Q: The target is YALI0E09427p from Yarrowia, possibly just one domain of it: MTITDLHSLGEFEEAIKSEELTVIKFSTKTCIPCKMIAPVYEKYSKAYKGAKYYNCDSEELVEVASMVPVSSVPTFALYKNGEIVLIVSGNGADPRKLRSGIRKYAAKDETKKPRPVTNGIKKRRRPKKIT

The starting design is a 74-residue minibinder: DDEREAIKEFLRRVFEYISYFARRLARRLSKKQRSIIDFFLELLDDLLDDDDIDEEDFEIMREILEILWKDLFR

Where do they meet?

A: The structures and outcomes here all come from prediction, so real binding may differ. On the binder's second helix, Ile36, Phe39, Phe40 and Leu43 gather around target Met36, as do Ile64 and Ile67 from the third. Beside this hydrophobic patch, binder Asp45, Asp46 and Asp49 form salt bridges with target Arg96 or Arg99, and binder Asp50 and Asp57 pair with target Lys43.

Q: The first round puts tryptophan in place of Asp50, the binder loop residue paired with target Lys43. What happens?

A: The design ranks better and becomes the baseline. Trp50 lies against target Lys43, Tyr44, Ala47, Tyr48 and Arg99, and its broad ring probably buries surface that aspartate cannot cover.

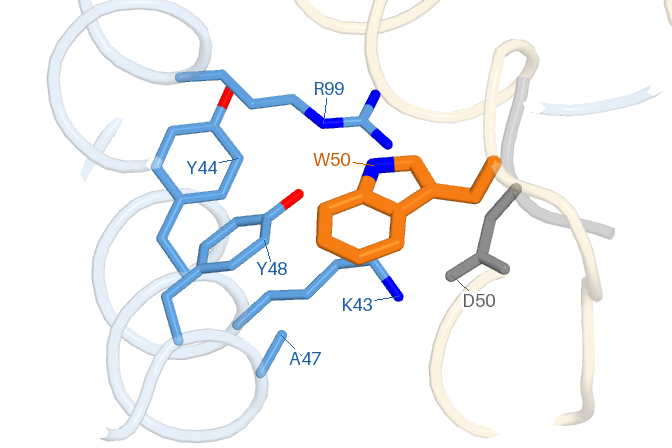
Tryptophan (orange) in place of binder Asp50 (gray), with target Lys43, Tyr44, Ala47, Tyr48 and Arg99 (blue). In every panel, a dashed line is a polar contact in that particular model; the text follows the consensus of the predictions, so the two can differ.

Q: What about isoleucine in place of Arg4, which sits in the binder's first helix without a lasting target contact?

A: The ranking holds about level, and the baseline stays. The pose shifts, but Ile4 is also away from the target, which may be why its chemistry matters little.

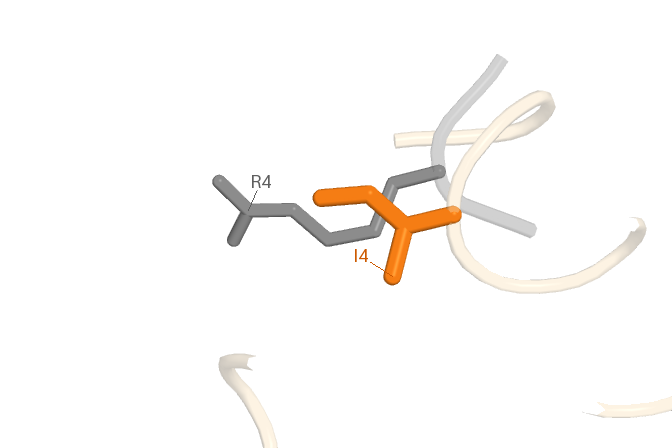
Isoleucine in place of binder Arg4, with the old binder overlaid on the new pose and no target residue nearby.

Q: And asparagine in place of Asp52, a binder loop residue with no regular partner on the target?

A: It ranks about the same and is not kept. Asn52 finds no partner either, so the charge here seems dispensable in this design.

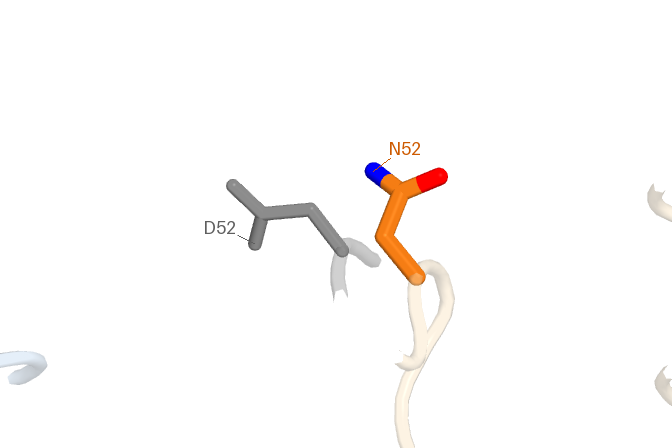
Asparagine in place of binder Asp52, with no target residue close enough to show.

Q: Next come tyrosine in place of Phe39 and glutamate in place of Trp50. What do the old residues touch, and how does the pair fare?

A: Binder Phe39 nestles among target Pro33, Met36, Ile37 and Gly92, while Trp50 covers the patch around target Tyr44. The pair ranks far lower and is dropped, with no reliable pose to inspect. Burying a hydroxyl and losing the tryptophan ring could each be costly, but this round cannot separate them.

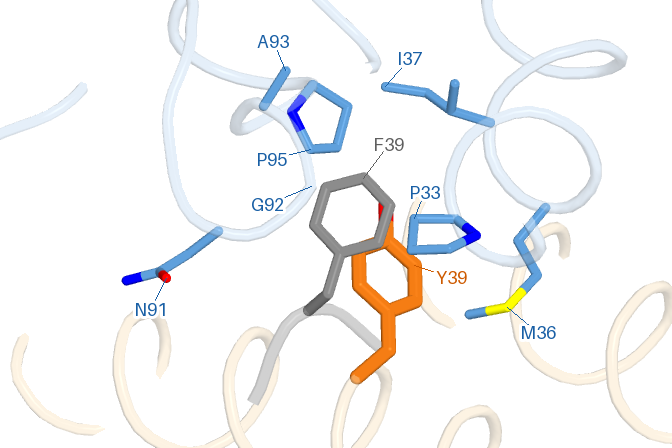
Tyrosine in place of binder Phe39, with target residues including Pro33, Met36, Ile37 and Gly92.

Q: Arg34, in the binder's second helix, rests against target Ile130. What does glutamine in place of Arg34 do?

A: It is expected to make little difference, so the baseline stands. Gln34 loses that contact, and the shifted pose also separates binder Phe15 from target Pro127, and binder Ala26 and Ile37 from target Ile130. These contacts with the target's tail appear to count for little.

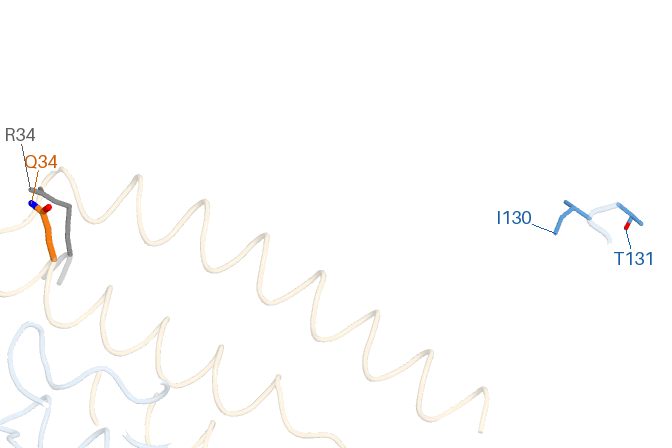
Glutamine in place of binder Arg34, with target Ile130 and Thr131.

Q: Suppose the binder loop takes glutamate in place of both Trp50, which covers the target's Tyr44 patch, and Asp51, which grazes target Thr118?

A: The modelled interface deteriorates sharply, and neither substitution is kept. The pose moves, Glu50 forms a salt bridge with target Lys43, and Glu51 has no lasting contact. Lost ring packing may contribute, though neither change is isolated here.

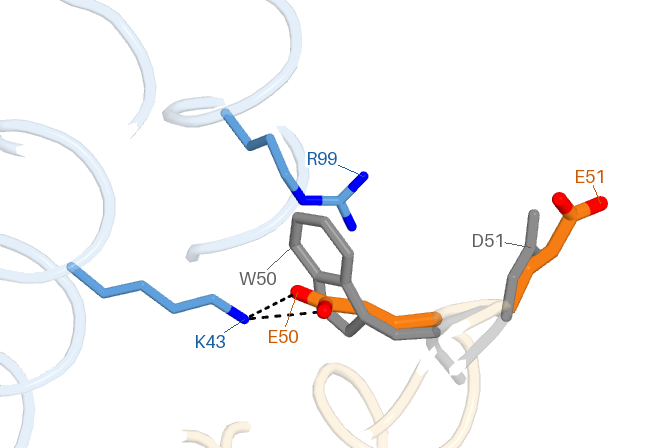
Glutamate in place of binder Trp50 and Asp51, with target Lys43 and Arg99 and the old binder overlaid on the new pose.

Q: Asp71, in the binder's third helix, lies against target Ile32. How does leucine in place of Asp71 fare?

A: It ranks far worse, so aspartate stays. Leucine might seem a natural neighbour for isoleucine, but the binder shifts and Leu71 makes no steady contact. The acid may help position this helix, though the contacts leave the cause unclear.

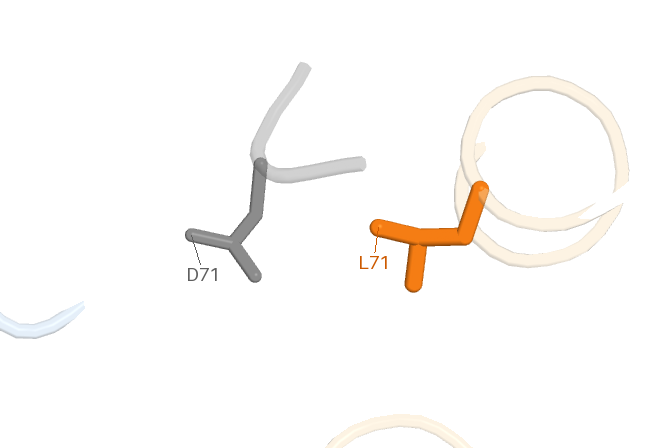
Leucine in place of binder Asp71, with the old binder overlaid on the new pose and no target residue in range.

Q: What about tyrosine in place of Lys8, off the interface in the binder's first helix, with glutamate in place of Trp50, the ring on the target's Tyr44 patch?

A: The ranking is roughly unchanged, and the baseline stays. Tyr8 has no steady target contact, and Glu50 only brushes target Lys43. Losing the ring is therefore not always costly. Tyr8 may compensate, but the contacts do not show how.

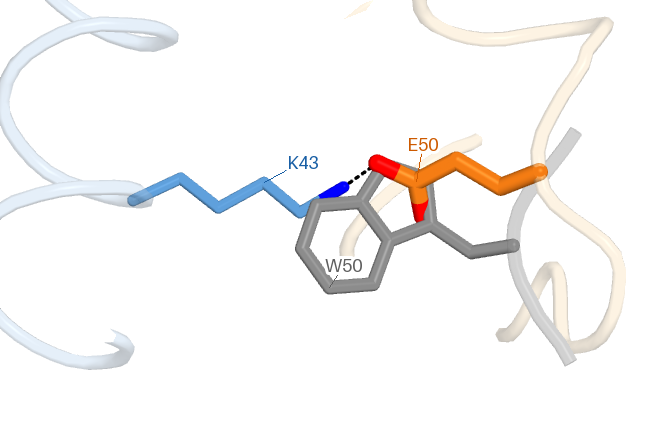
Glutamate in place of binder Trp50, with target Lys43 and the old binder overlaid on the new pose.

Q: And isoleucine in place of Arg4, which has no target partner, with glutamate in place of Asp51, which skims target Thr118?

A: This pair is expected neither to help nor to hurt, and is set aside. The pose shifts, and neither new residue settles against the target, suggesting that both changes are peripheral.

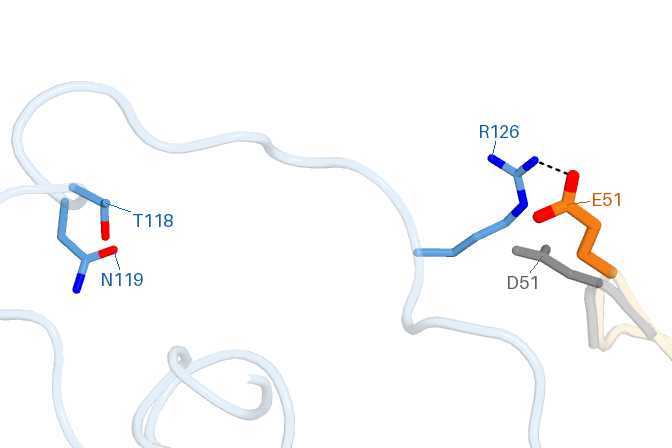
Glutamate in place of binder Asp51, with target Thr118, Asn119 and Arg126.

Q: In the binder's second helix, Phe40 touches target Met36 and Leu41 touches target Pro127. What follows from tyrosine in place of Phe40 and glutamate in place of Leu41?

A: They are expected to hurt badly and are discarded. No dependable pose emerges. Both add polarity where hydrophobic side chains pack, so either could be responsible.

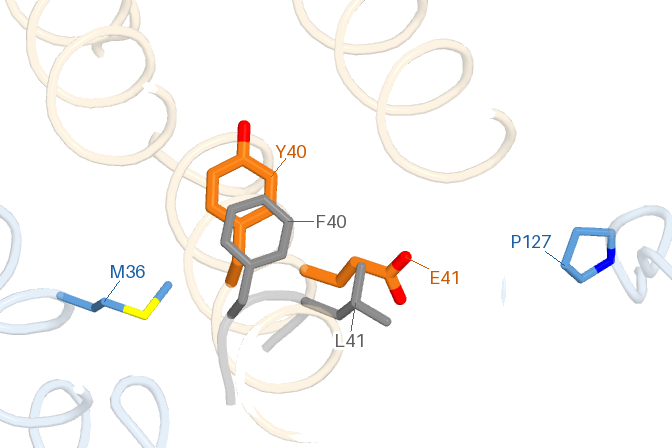
Tyrosine in place of binder Phe40 and glutamate in place of Leu41, with target Met36 and Pro127.

Q: Binder Asp46 hydrogen-bonds to target Tyr44, touches Pro95 and pairs with Arg99. What about valine in place of Asp46?

A: It ranks about level with the baseline and is not adopted. Val46 sits against target Pro95 and Arg96, so nonpolar packing may make up for the lost polar bonds.

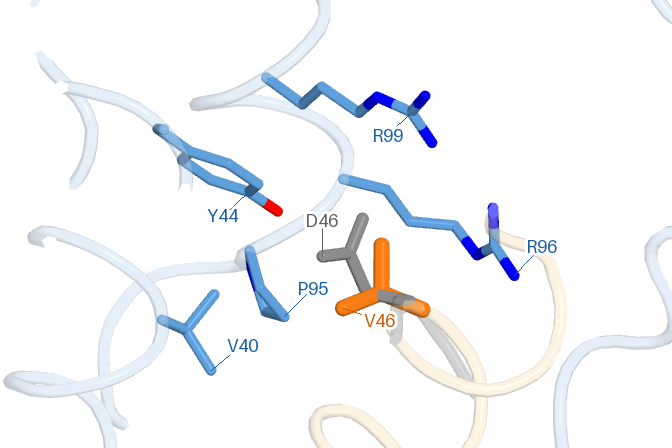
Valine in place of binder Asp46, with target Val40, Tyr44, Pro95, Arg96 and Arg99.

Q: Another round has glutamine in place of Glu16, a first-helix residue without a target partner, and threonine in place of Asp51, lightly touching target Thr118. What is the outcome?

A: The ranking hardly moves, and the baseline remains. Although the pose shifts, neither new residue holds on to the target, so these charges probably contribute little.

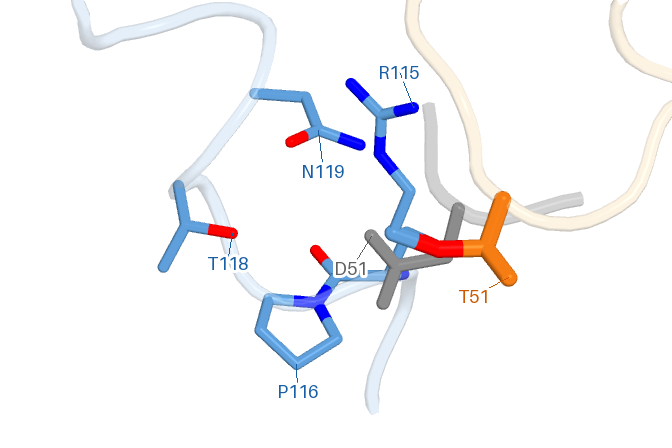
Threonine in place of binder Asp51, with target Arg115, Pro116, Thr118 and Asn119.

Q: How about tryptophan in place of Glu42 with leucine in place of Ile67?

A: Glu42, in the binder's second helix, touches target Pro95 and pairs with Arg126 and Lys129, but sits near the like-charged Asp94. Binder Ile67 meets target Lys35 and Met36. With both replaced, the modelled interface deteriorates greatly, and the pair is dropped. Leu67 keeps the same neighbours, while Trp42 lies against target Asp94, Pro95 and Lys129. Lost salt bridges or added bulk may be responsible, but leucine's different shape could matter too.

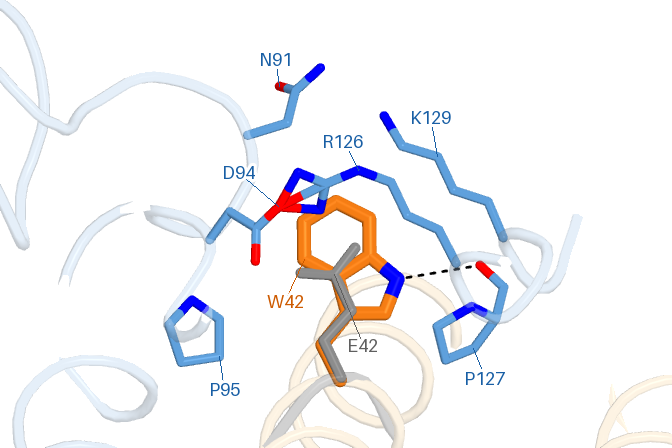
Tryptophan in place of binder Glu42, with target residues including Asp94, Pro95, Arg126 and Lys129.

Q: Asp49 ends the binder's second helix, forming salt bridges with target Arg96 and Arg99. What does tyrosine in place of Asp49 do?

A: The design ranks far lower, with no trustworthy pose, so Asp49 stays. A small acid probably suits this arginine-rich surface better than a bulky neutral ring.

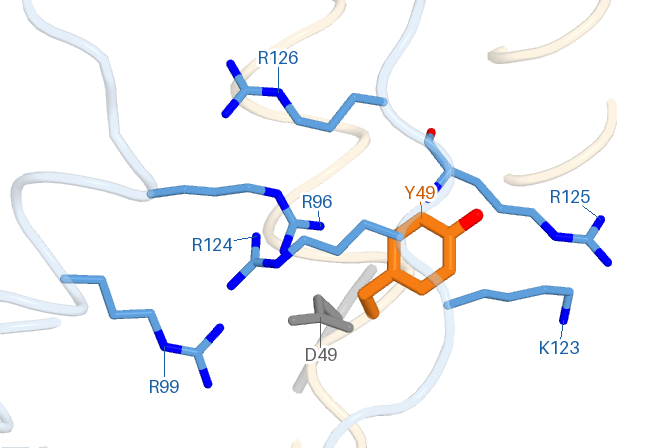
Tyrosine in place of binder Asp49, overlaid on the earlier pose, with target residues including Arg96, Arg99 and Arg124.

Q: And proline in place of Asp49, the partner of those arginines, with methionine in place of Phe15, which touches target Pro127 from the first helix?

A: This ranks far worse and is not kept. The binder moves, and neither new residue keeps a target contact. Proline removes the charge and may distort the helix end, although a cost from Met15 cannot be excluded.

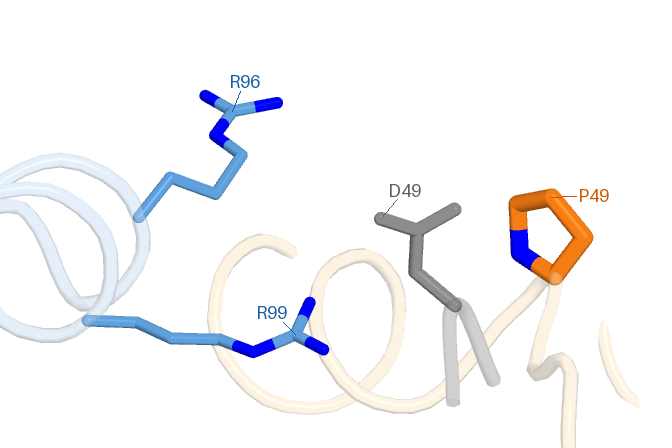
Proline in place of binder Asp49, with target Arg96 and Arg99.

Q: What about tyrosine in place of Lys8, clear of the target, together with glutamate in place of Asp51, just reaching target Thr118?

A: The pair ranks higher and joins Trp50 in the baseline. Tyr8 has no steady contact, and Glu51 only grazes target Pro116 and Lys123, so the contacts do not explain the gain. Neither substitution is tested alone, and the credit belongs to the combination.

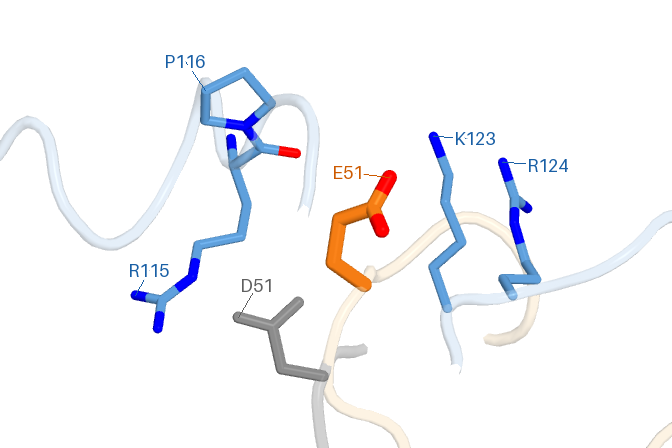
Glutamate in place of binder Asp51, with target Arg115, Pro116, Lys123 and Arg124 and the old binder overlaid on the new pose.

Q: From that baseline, what comes of isoleucine in place of Arg4, away from the target, and tyrosine in place of Phe39, among target Pro33, Met36, Ile37 and Gly92?

A: They are expected to hurt severely and are dropped, with no convincing pose. Since Ile4 alone is neutral on the earlier baseline, suspicion falls on Tyr39. Its hydroxyl probably fits poorly in this hydrophobic pocket, consistent with both rounds that contain it.

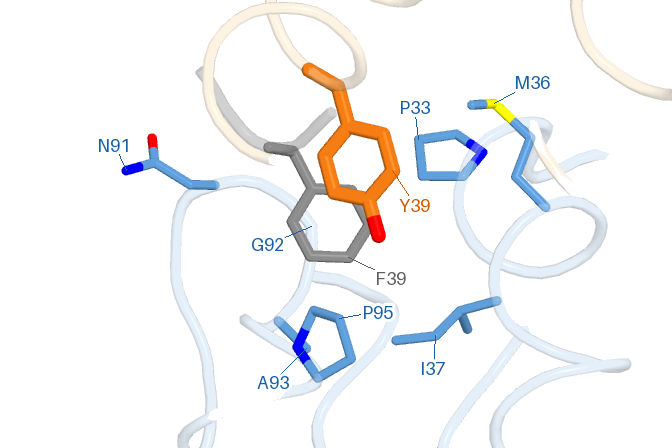
Tyrosine in place of binder Phe39, with target residues including Pro33, Met36, Ile37 and Pro95.

Q: Which design ranks best overall?

A: The one with tyrosine in place of Lys8, tryptophan in place of Asp50 and glutamate in place of Asp51. It ranks far better than the start, and its interface is confidently predicted.

Its sequence is: DDEREAIYEFLRRVFEYISYFARRLARRLSKKQRSIIDFFLELLDDLLDWEDIDEEDFEIMREILEILWKDLFR

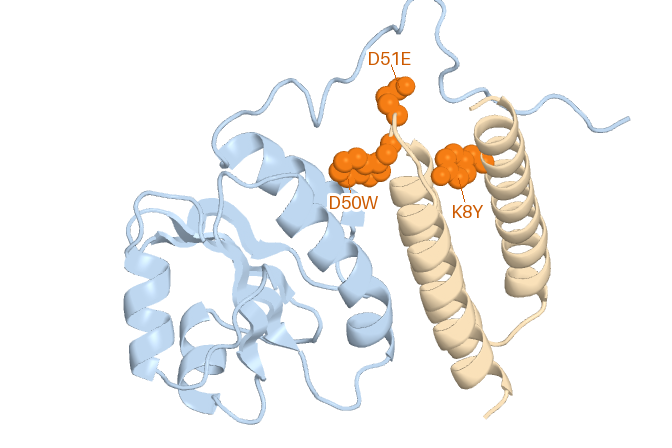
The whole final complex, with the target pale blue, the binder pale orange and the side chains that differ from the start as orange spheres.

Q: What does this target want from a binder?

A: The predictions favor a hydrophobic face around target Met36, built from binder Ile36, Phe39, Phe40, Leu43, Ile64 and Ile67, with the clearest evidence for phenylalanine at 39. They favor tryptophan at binder position 50, against target Tyr44 and Tyr48, although glutamate is tolerated there alongside Tyr8.

Around that core, they favor acids facing the target's basic residues. In the final model, binder Asp45 pairs with target Arg96, Asp46 with target Arg99, Asp57 with target Lys43, and Asp49 now with target Arg124. Binder position 46 also accepts valine, and Tyr8 with Glu51 is expected to help for unclear reasons.

The predictions disfavor tyrosine at binder positions 39 or 49 and leucine at 71. They also disfavor Tyr40 with Glu41, Trp42 with Leu67, Met15 with Pro49, and Glu50 with Glu51, each judged as a pair. Contacts with target Pro127 and Ile130 appear expendable.